Designing a nanobody against an archaeal protein

The surface this nanobody comes to cover is a patchwork of helix, loop and strand, with aromatic and aliphatic side chains among charged ones. It belongs to a putative pyridoxamine 5'-phosphate oxidase domain-containing protein from Candidatus Marsarchaeota group 2.

Target sequence: MAQKWKYAETFTPPAPVVKAKLCGQSVNLLVDTGFSGGVLIPFWMFERMSLLSYLTPDEYYAVMADTRKIRLYTATGVLTLGSKKHTVNTHSSPYIDKKIVGRDFLKRFLLTLNGPKSQLIVNYPTTNHEAVVSSFRL

Starting nanobody: EVQLQESGGGLVQAGGSLRLSCAASGSVPELFAAGWYRQAPGKQREVVAVIAKGVPPYYVDSVKGRFTISRDNAKNTVYLQMNSLKPEDTAVYYCNVKYYSDGIYSEWGKGTLVTVSS

This is the structural model for those sequences.
């Protein structure tokens, strides 16, 4: 089932934003294909969601405008799109104050950025292949 | 399995300092994260400081500038240097470590009491 949103007018020009719940709390996440991780949030949210208790050893970085690489705290979070829950690598650092969703999560979907209609569409792929892989149990 | 022993707690006057230590023993894999948590009577346990490989340390706002988390990988030990202690810092302090083996594991110490008198 597809999820559709109008682009968010809080940006100039308006931008594709995913409206979801992260760990049960509503969030608006800018689509950022330049970010390699899953979901990046400000550190106060990361702490409030108790994500410091779910840290993983995964290495993710954000590249700052001055080309500095900042290694991110990474934890397993849950992102709800409509009625469906997805585990997602959730990241933060005290140096970053952004709410974005990146390629580690976006790669799971067919994304349409319809500029003329200012519309973001997130489609689940039609996937007998994905269903078989996901349901494989030994 | 990793076993943790905290030490360095005690009674101290406000404005004083303590250094907590958390020694990991057993077959200790490389720790990818460690932290200090505290629990005051009648309150929920809260994060105080977290250190992870290659990531700047996290501190809760109430301890920033006063507390410093560090680790000595050769000794498998995590430290919390607590300066300018306040009565509000009175709590049982717990060490937590996270490591990877055949999965992700999280181990807790038994706690060490810190009492700050006014």
């Amino acid at each position: 089932m597809a999820q559709k949103w109008k682009y968010a007018e809080t940006f100039t020009p308006p931008a594709p934003v995913v409206k979801a719940k992260l760990c049960g709390q509503s969030v608006n996440l800018l689509v950022d294909t330049g970010f390699s991780g899953g979901v990046l949030i400000p550190f106060w949210m990361f702490e409030r969601m108790s994500l410091l208790s779910y840290l993983t050893p995964d290495e993710y970085y954000a590249v700052m405008a001055d080309t500095r690489k900042i290694r991110l705290y990474t934890a397993t979070g849950v992102l709800t799109l409509g009625s469906k829950k997805h585990t997602v690598n959730t990241h933060s650092s005290p140096y970053i104050d952004k709410k974005i969703v990146g390629r580690d999560f976006l790669k799971r979907f067919l994304l349409t950025l319809n500029g003329p209609k200012s519309q973001l569409i997130v489609n689940y792929p039609t996937t007998n292949h994905e269903a078989v892989v996901s349901s494989f149990r030994l | 399995e990793v076993q943790l022993q905290e030490s360095g707690g005690g009674l101290v006057q406000a404005g004083g300092s303590l250094r907590l230590s958390c020694a990991a023993s057993g077959s200790v894999p490389e720790l990818f994260a460690a932290g200090w948590y505290r629990q005051a009577p009648g309150k929920q346990r809260e994060v105080v400081a977290v250190i992870a490989k290659g990531v700047p340390p996290y501190y809760v706002d109430s301890v920033k500038g006063r507390f410093t988390i560090s680790r000595d990988n050769a000794k498998n030990t995590v430290y919390l240097q607590m300066n300018s202690l306040k009565p509000e810092d009175t709590a049982v302090y717990y060490c937590n470590v996270k490591y990877y083996s055949d999965g992700i594991y999280s181990e807790w110490g038994k706690g060490t009491l810190v009492t700050v008198s006014s």

Residues are numbered sequentially along each chain, without an antibody scheme, and every mutation is in the binder. All structures and binding changes here are computed, and none is measured. Each variant is made from the best design so far, the incumbent, and compared with it.

1. Would A34->S/A52->R/V55->L be a gain or a loss for binding? A predicted loss. CDR1 acquires a hydroxyl, and CDR2 a positive charge and a longer hydrophobic side chain. Neither this variant nor the start can be placed reliably on the target, so contacts offer no explanation. The start remains the incumbent.

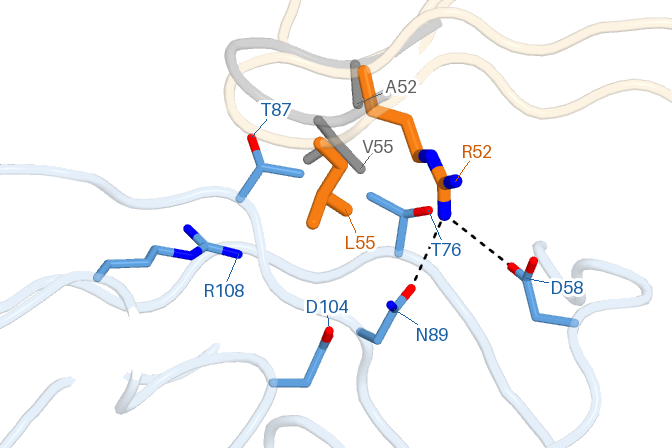
V55->L and A52->R near target D58, D104 and R108, with the old binder laid onto the new pose; old side chains are gray, new ones orange and target residues blue. These views use one predicted model apiece and draw its polar contacts as dashes; the discussion ignores those that don't recur across predictions.

2. Does E30->G/V55->L/Y100->K weaken or strengthen the association? It is predicted to strengthen it greatly, and all three mutations are carried forward. A defined pose emerges, with binder L55 in CDR2 lying against target R71, L72 and Y73, where leucine can plausibly cover nonpolar surface. K100 in CDR3 rests on target P57, while G30 in CDR1 makes no consistent contact. V55->L was also in the first variant, so it does not guarantee a gain.

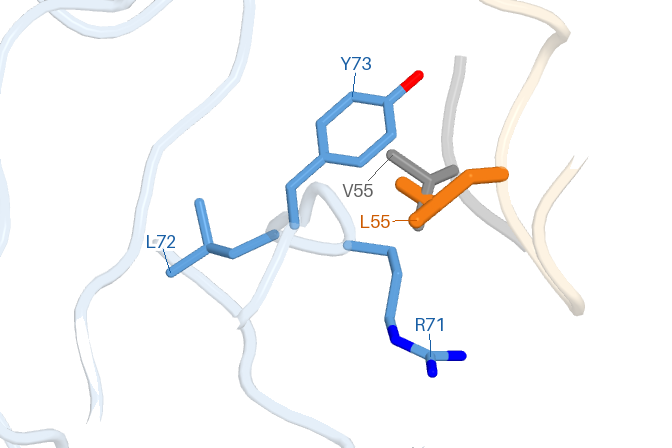
V55->L beside target R71, L72 and Y73.

3. Does F32->T/I104->Q hurt binding? Yes, severely, in the prediction. In the incumbent, binder F32 in CDR1 covers target L55, T56 and P57, and I104 in CDR3 meets the same loop at T56 and P57. The variant has no reliable pose, perhaps because polar replacements suit this largely nonpolar patch poorly.

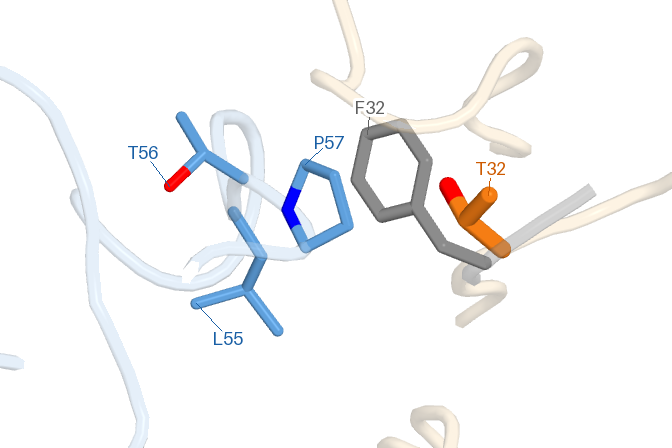
F32->T with target L55, T56 and P57.

4. Is F32->H/L55->M a gain or a loss? A large computed loss. Histidine keeps a ring for the target loop but makes it polar, and methionine offers target R71 to Y73 a flexible chain in place of branched leucine. These modest changes leave the binder without a settled position, and either could be responsible.

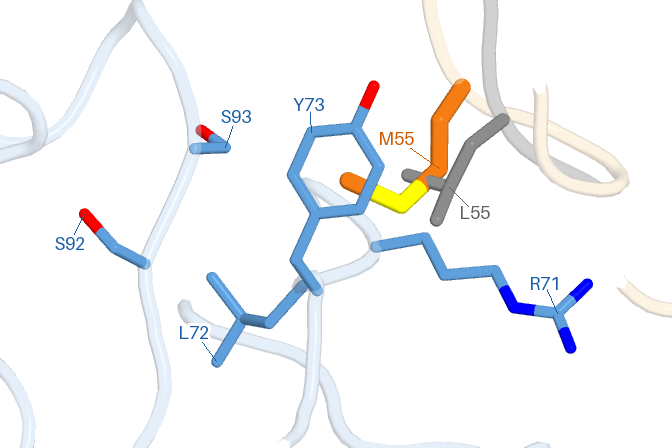
L55->M with target R71, L72, Y73, S92 and S93.

5. Does F32->I/G54->L/Y58->L weaken or strengthen binding? It is expected to weaken it sharply, and no clear pose remains. Binder Y58 in CDR2 normally nestles against target F43, E47 and L52 and hydrogen-bonds to E47, a bond leucine's side chain cannot make. The variant also removes the F32 ring and adds bulk at G54, which only grazed target R71.

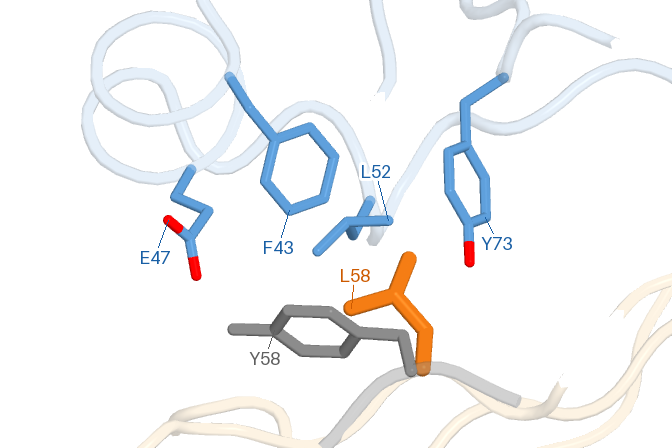
Y58->L, laid onto the earlier pose, with target F43, E47, L52 and Y73.

6. Does F32->W/G54->E hurt binding? Yes, the modelled loss is large, and the placement becomes uncertain. Tryptophan may be too big for phenylalanine's seat on the target loop. Glutamate might seem a partner for nearby target R71, but it also costs CDR2 the backbone freedom of glycine.

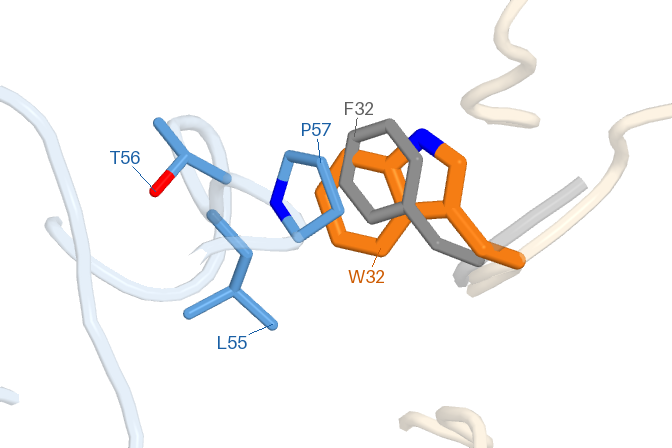
F32->W with target L55, T56 and P57.

7. Would F32->R/A33->L/L55->I bring a gain or a loss? A large predicted loss, although a pose survives. Binder R32 leaves the patch phenylalanine covered and merely brushes target E59. L33 takes over target L55, T56 and P57, where alanine only skimmed L55, and I55 keeps leucine's partners. Binder V50 gains contact with target L55, and Y58 gains packing and a backbone hydrogen bond with target Y73. However, binder K98 loses its hydrogen bond to the target S53 backbone and its contact with Y54. New contacts need not make up for old ones.

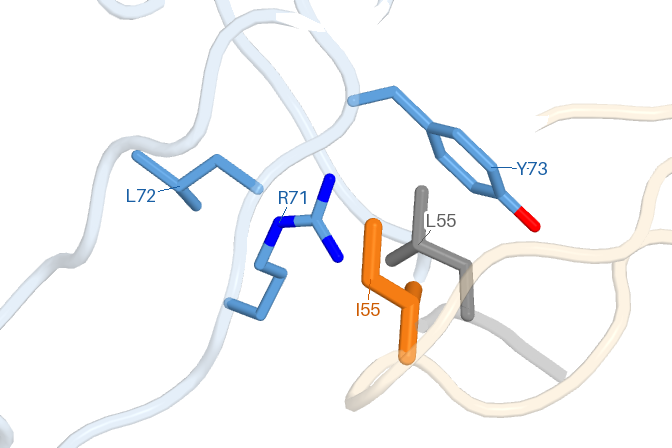
L55->I beside target R71, L72 and Y73.

8. Does L55->Y/Y58->N/I104->M weaken or strengthen the association? It weakens it greatly in the model, leaving no dependable pose. Tyrosine may crowd target R71 to Y73, while asparagine lacks the ring that lay against target F43 and L52. Methionine also changes the shape offered to target T56 and P57.

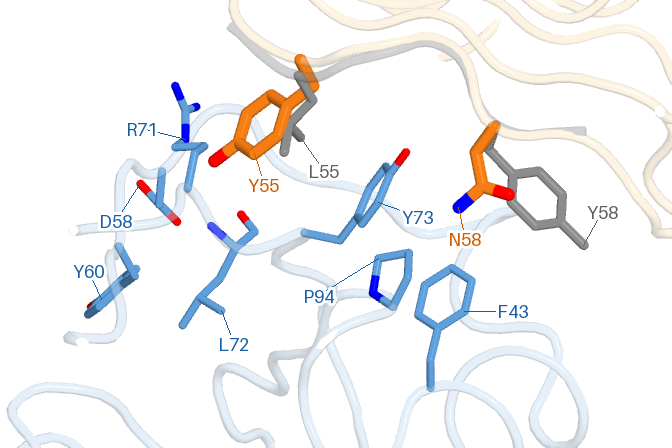
L55->Y and Y58->N, laid onto the earlier pose, with target F43, R71, L72 and Y73.

9. Does K53->S/L55->W/Y58->Q hurt binding? Yes, heavily, by prediction, and the pose is unresolved. The hydrogen bond between binder K53 and target R71 involves backbone, so serine could in principle preserve it. Likelier causes are tryptophan's bulk on the target strand and the loss of the Y58 ring from the helical patch.

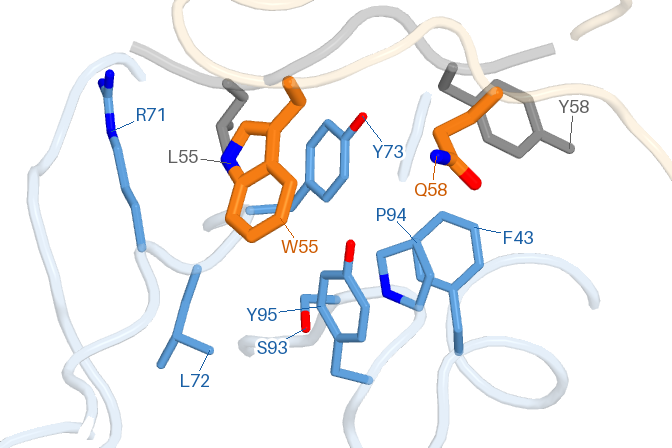
L55->W and Y58->Q with target F43, R71, L72, Y73 and Y95.

10. Is F32->L/L55->G/Y58->F a gain or a loss? A large computed loss, with no trustworthy placement. Phenylalanine keeps the ring at binder position 58 but lacks a hydroxyl for target E47. We cannot price that bond, because glycine also strips away the side chain on target R71 to Y73, and leucine replaces the ring on the target loop.

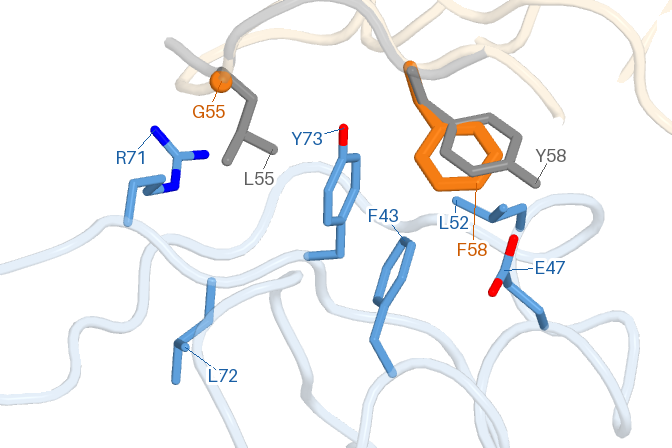
Y58->F and L55->G, laid onto the earlier pose, with target F43, E47, L52 and R71 to Y73.

11. Does P57->L/S106->D weaken or strengthen binding? It is predicted to strengthen it, and this variant becomes the incumbent. Binder L57 in CDR2 only grazes target Y73, as proline did, and D106 in CDR3 lightly touches target S53, where serine had no lasting contact. Binder P56 now packs against target Y95, possibly because replacing the neighbouring proline lets CDR2 settle differently. Meanwhile binder Y37 loses a hydrogen bond to the target L52 backbone, K98 leaves target Y54, and I104 leaves target T56. These exchanges do not clearly explain the gain.

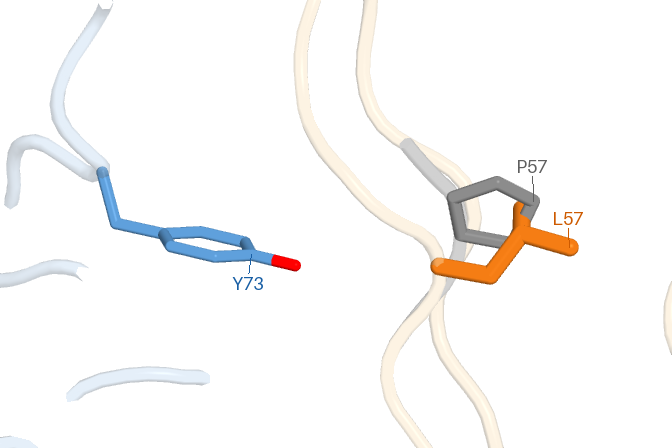
P57->L beside target Y73.

12. Does P56->F/L57->V/Y58->K hurt binding? Yes, a steep decline is predicted, with no firm pose. Binder P56 had a backbone hydrogen bond to target Y73 and rested on Y95, and phenylalanine may disturb that geometry. Valine shortens a marginal contact with Y73. Lysine could pair with target E47, but offers F43 and L52 no ring.

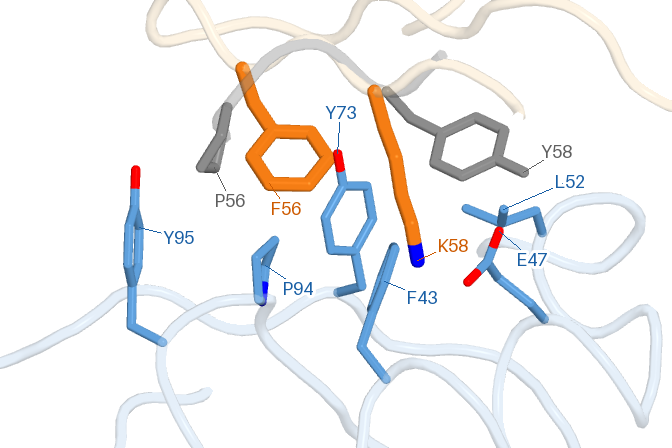
Y58->K and P56->F, laid onto the earlier pose, with target F43, E47, L52, Y73 and Y95.

13. Would P56->D/Y58->H be a gain or a loss? A large modelled loss, and the binder's position is again uncertain. Aspartate puts a charge where proline met the ring of target Y95. Histidine can hydrogen-bond, but being shorter than tyrosine it may not span target F43, L52 and E47.

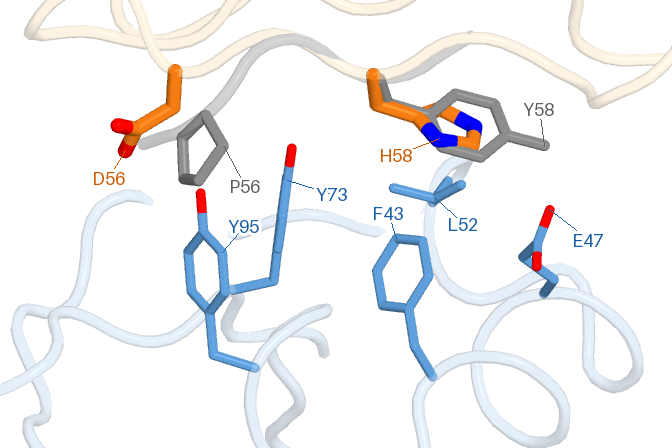
Y58->H and P56->D, laid onto the earlier pose, with target F43, E47, L52, Y73 and Y95.

14. Does G54->S/L57->S/Y58->P weaken or strengthen the association? It is expected to weaken it greatly. The binder stays on the target in a shifted pose, its new serines skimming target R71 and Y73 as their predecessors did. P58 touches target F43, L52 and Y73, but both the packing and the hydrogen bond with E47 are gone, which suggests that nonpolar contact alone is a poor substitute.

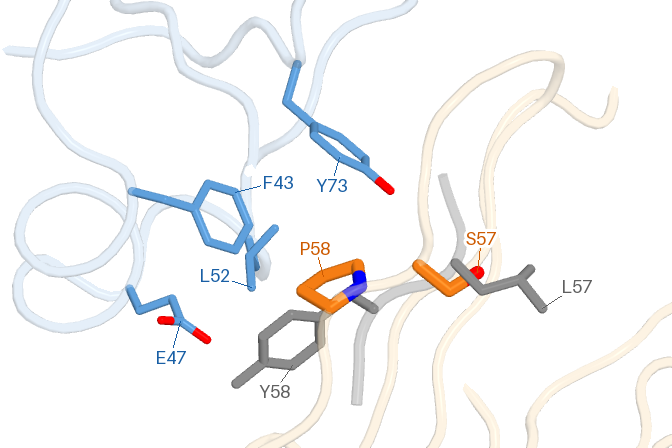
Y58->P and L57->S with target F43, E47, L52 and Y73.

15. Does L55->I/I104->L hurt binding? Yes, badly, in the computation. Each mutation merely moves a branch point, one against target R71 to Y73 and the other against target P57, yet no reliable pose remains. Shape may matter as much as hydrophobicity, though we cannot say at which site.

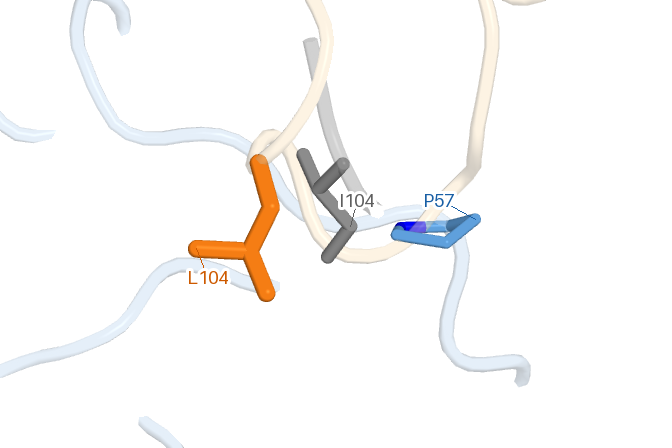
I104->L, laid onto the earlier pose, with target P57.

16. Is F32->D/L57->D a gain or a loss? A large predicted loss, with no defined pose. One aspartate replaces the ring covering target L55, T56 and P57, and the other replaces the leucine near target Y73. Shielding these charges from water would probably be costly.

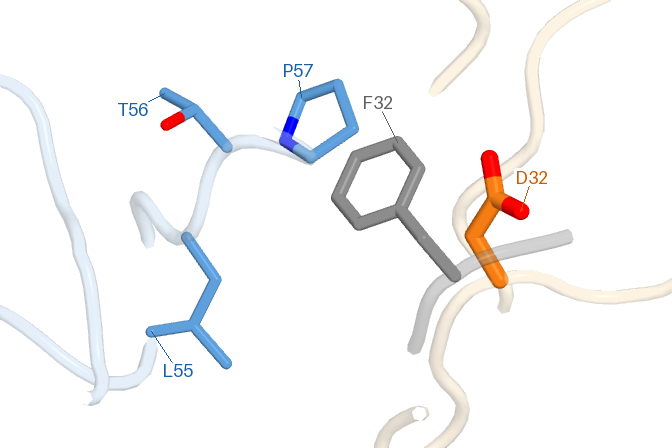
F32->D, laid onto the earlier pose, with target L55, T56 and P57.

The best design is variant 11, carrying E30->G/V55->L/P57->L/Y100->K/S106->D. Its predicted binding is far better than the start's, though its modelled interface is only moderately confident.

Final nanobody: EVQLQESGGGLVQAGGSLRLSCAASGSVPGLFAAGWYRQAPGKQREVVAVIAKGLPLYYVDSVKGRFTISRDNAKNTVYLQMNSLKPEDTAVYYCNVKYKSDGIYDEWGKGTLVTVSS

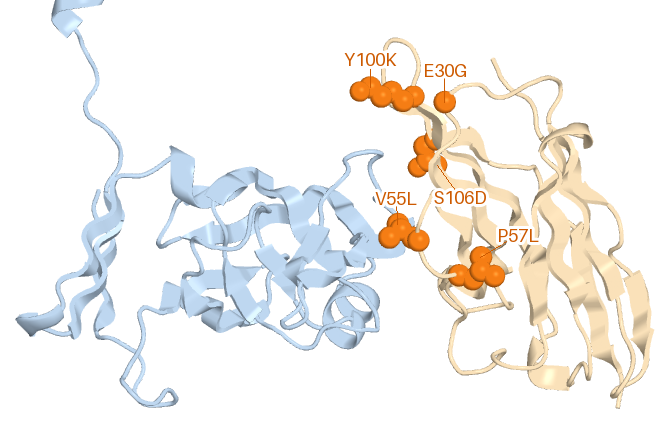
The final complex, with the target pale blue, the binder pale orange and side chains that differ from the start as orange spheres.

What does this target want? Since no mutation was tested alone, each preference is an inference. On the target loop from L55 to P57, the predictions favor phenylalanine at binder position 32, with I104 and K100 flanking target P57 and K98 bonding to the target S53 backbone. Along target R71 to Y73, they favor a medium-sized leucine at binder position 55, backbone hydrogen bonds from K53 and P56, and that proline resting on target Y95. At target F43, E47 and L52, they favor tyrosine at binder position 58, which supplies both a ring and a hydroxyl.

The predictions argue against charge, extra bulk or trimming at binder positions 32, 55, 56 and 58, and against replacing G54. Even conservative swaps deserve caution. Both predicted gains leave binder F32 and Y58 intact and include changes at the interface's margins.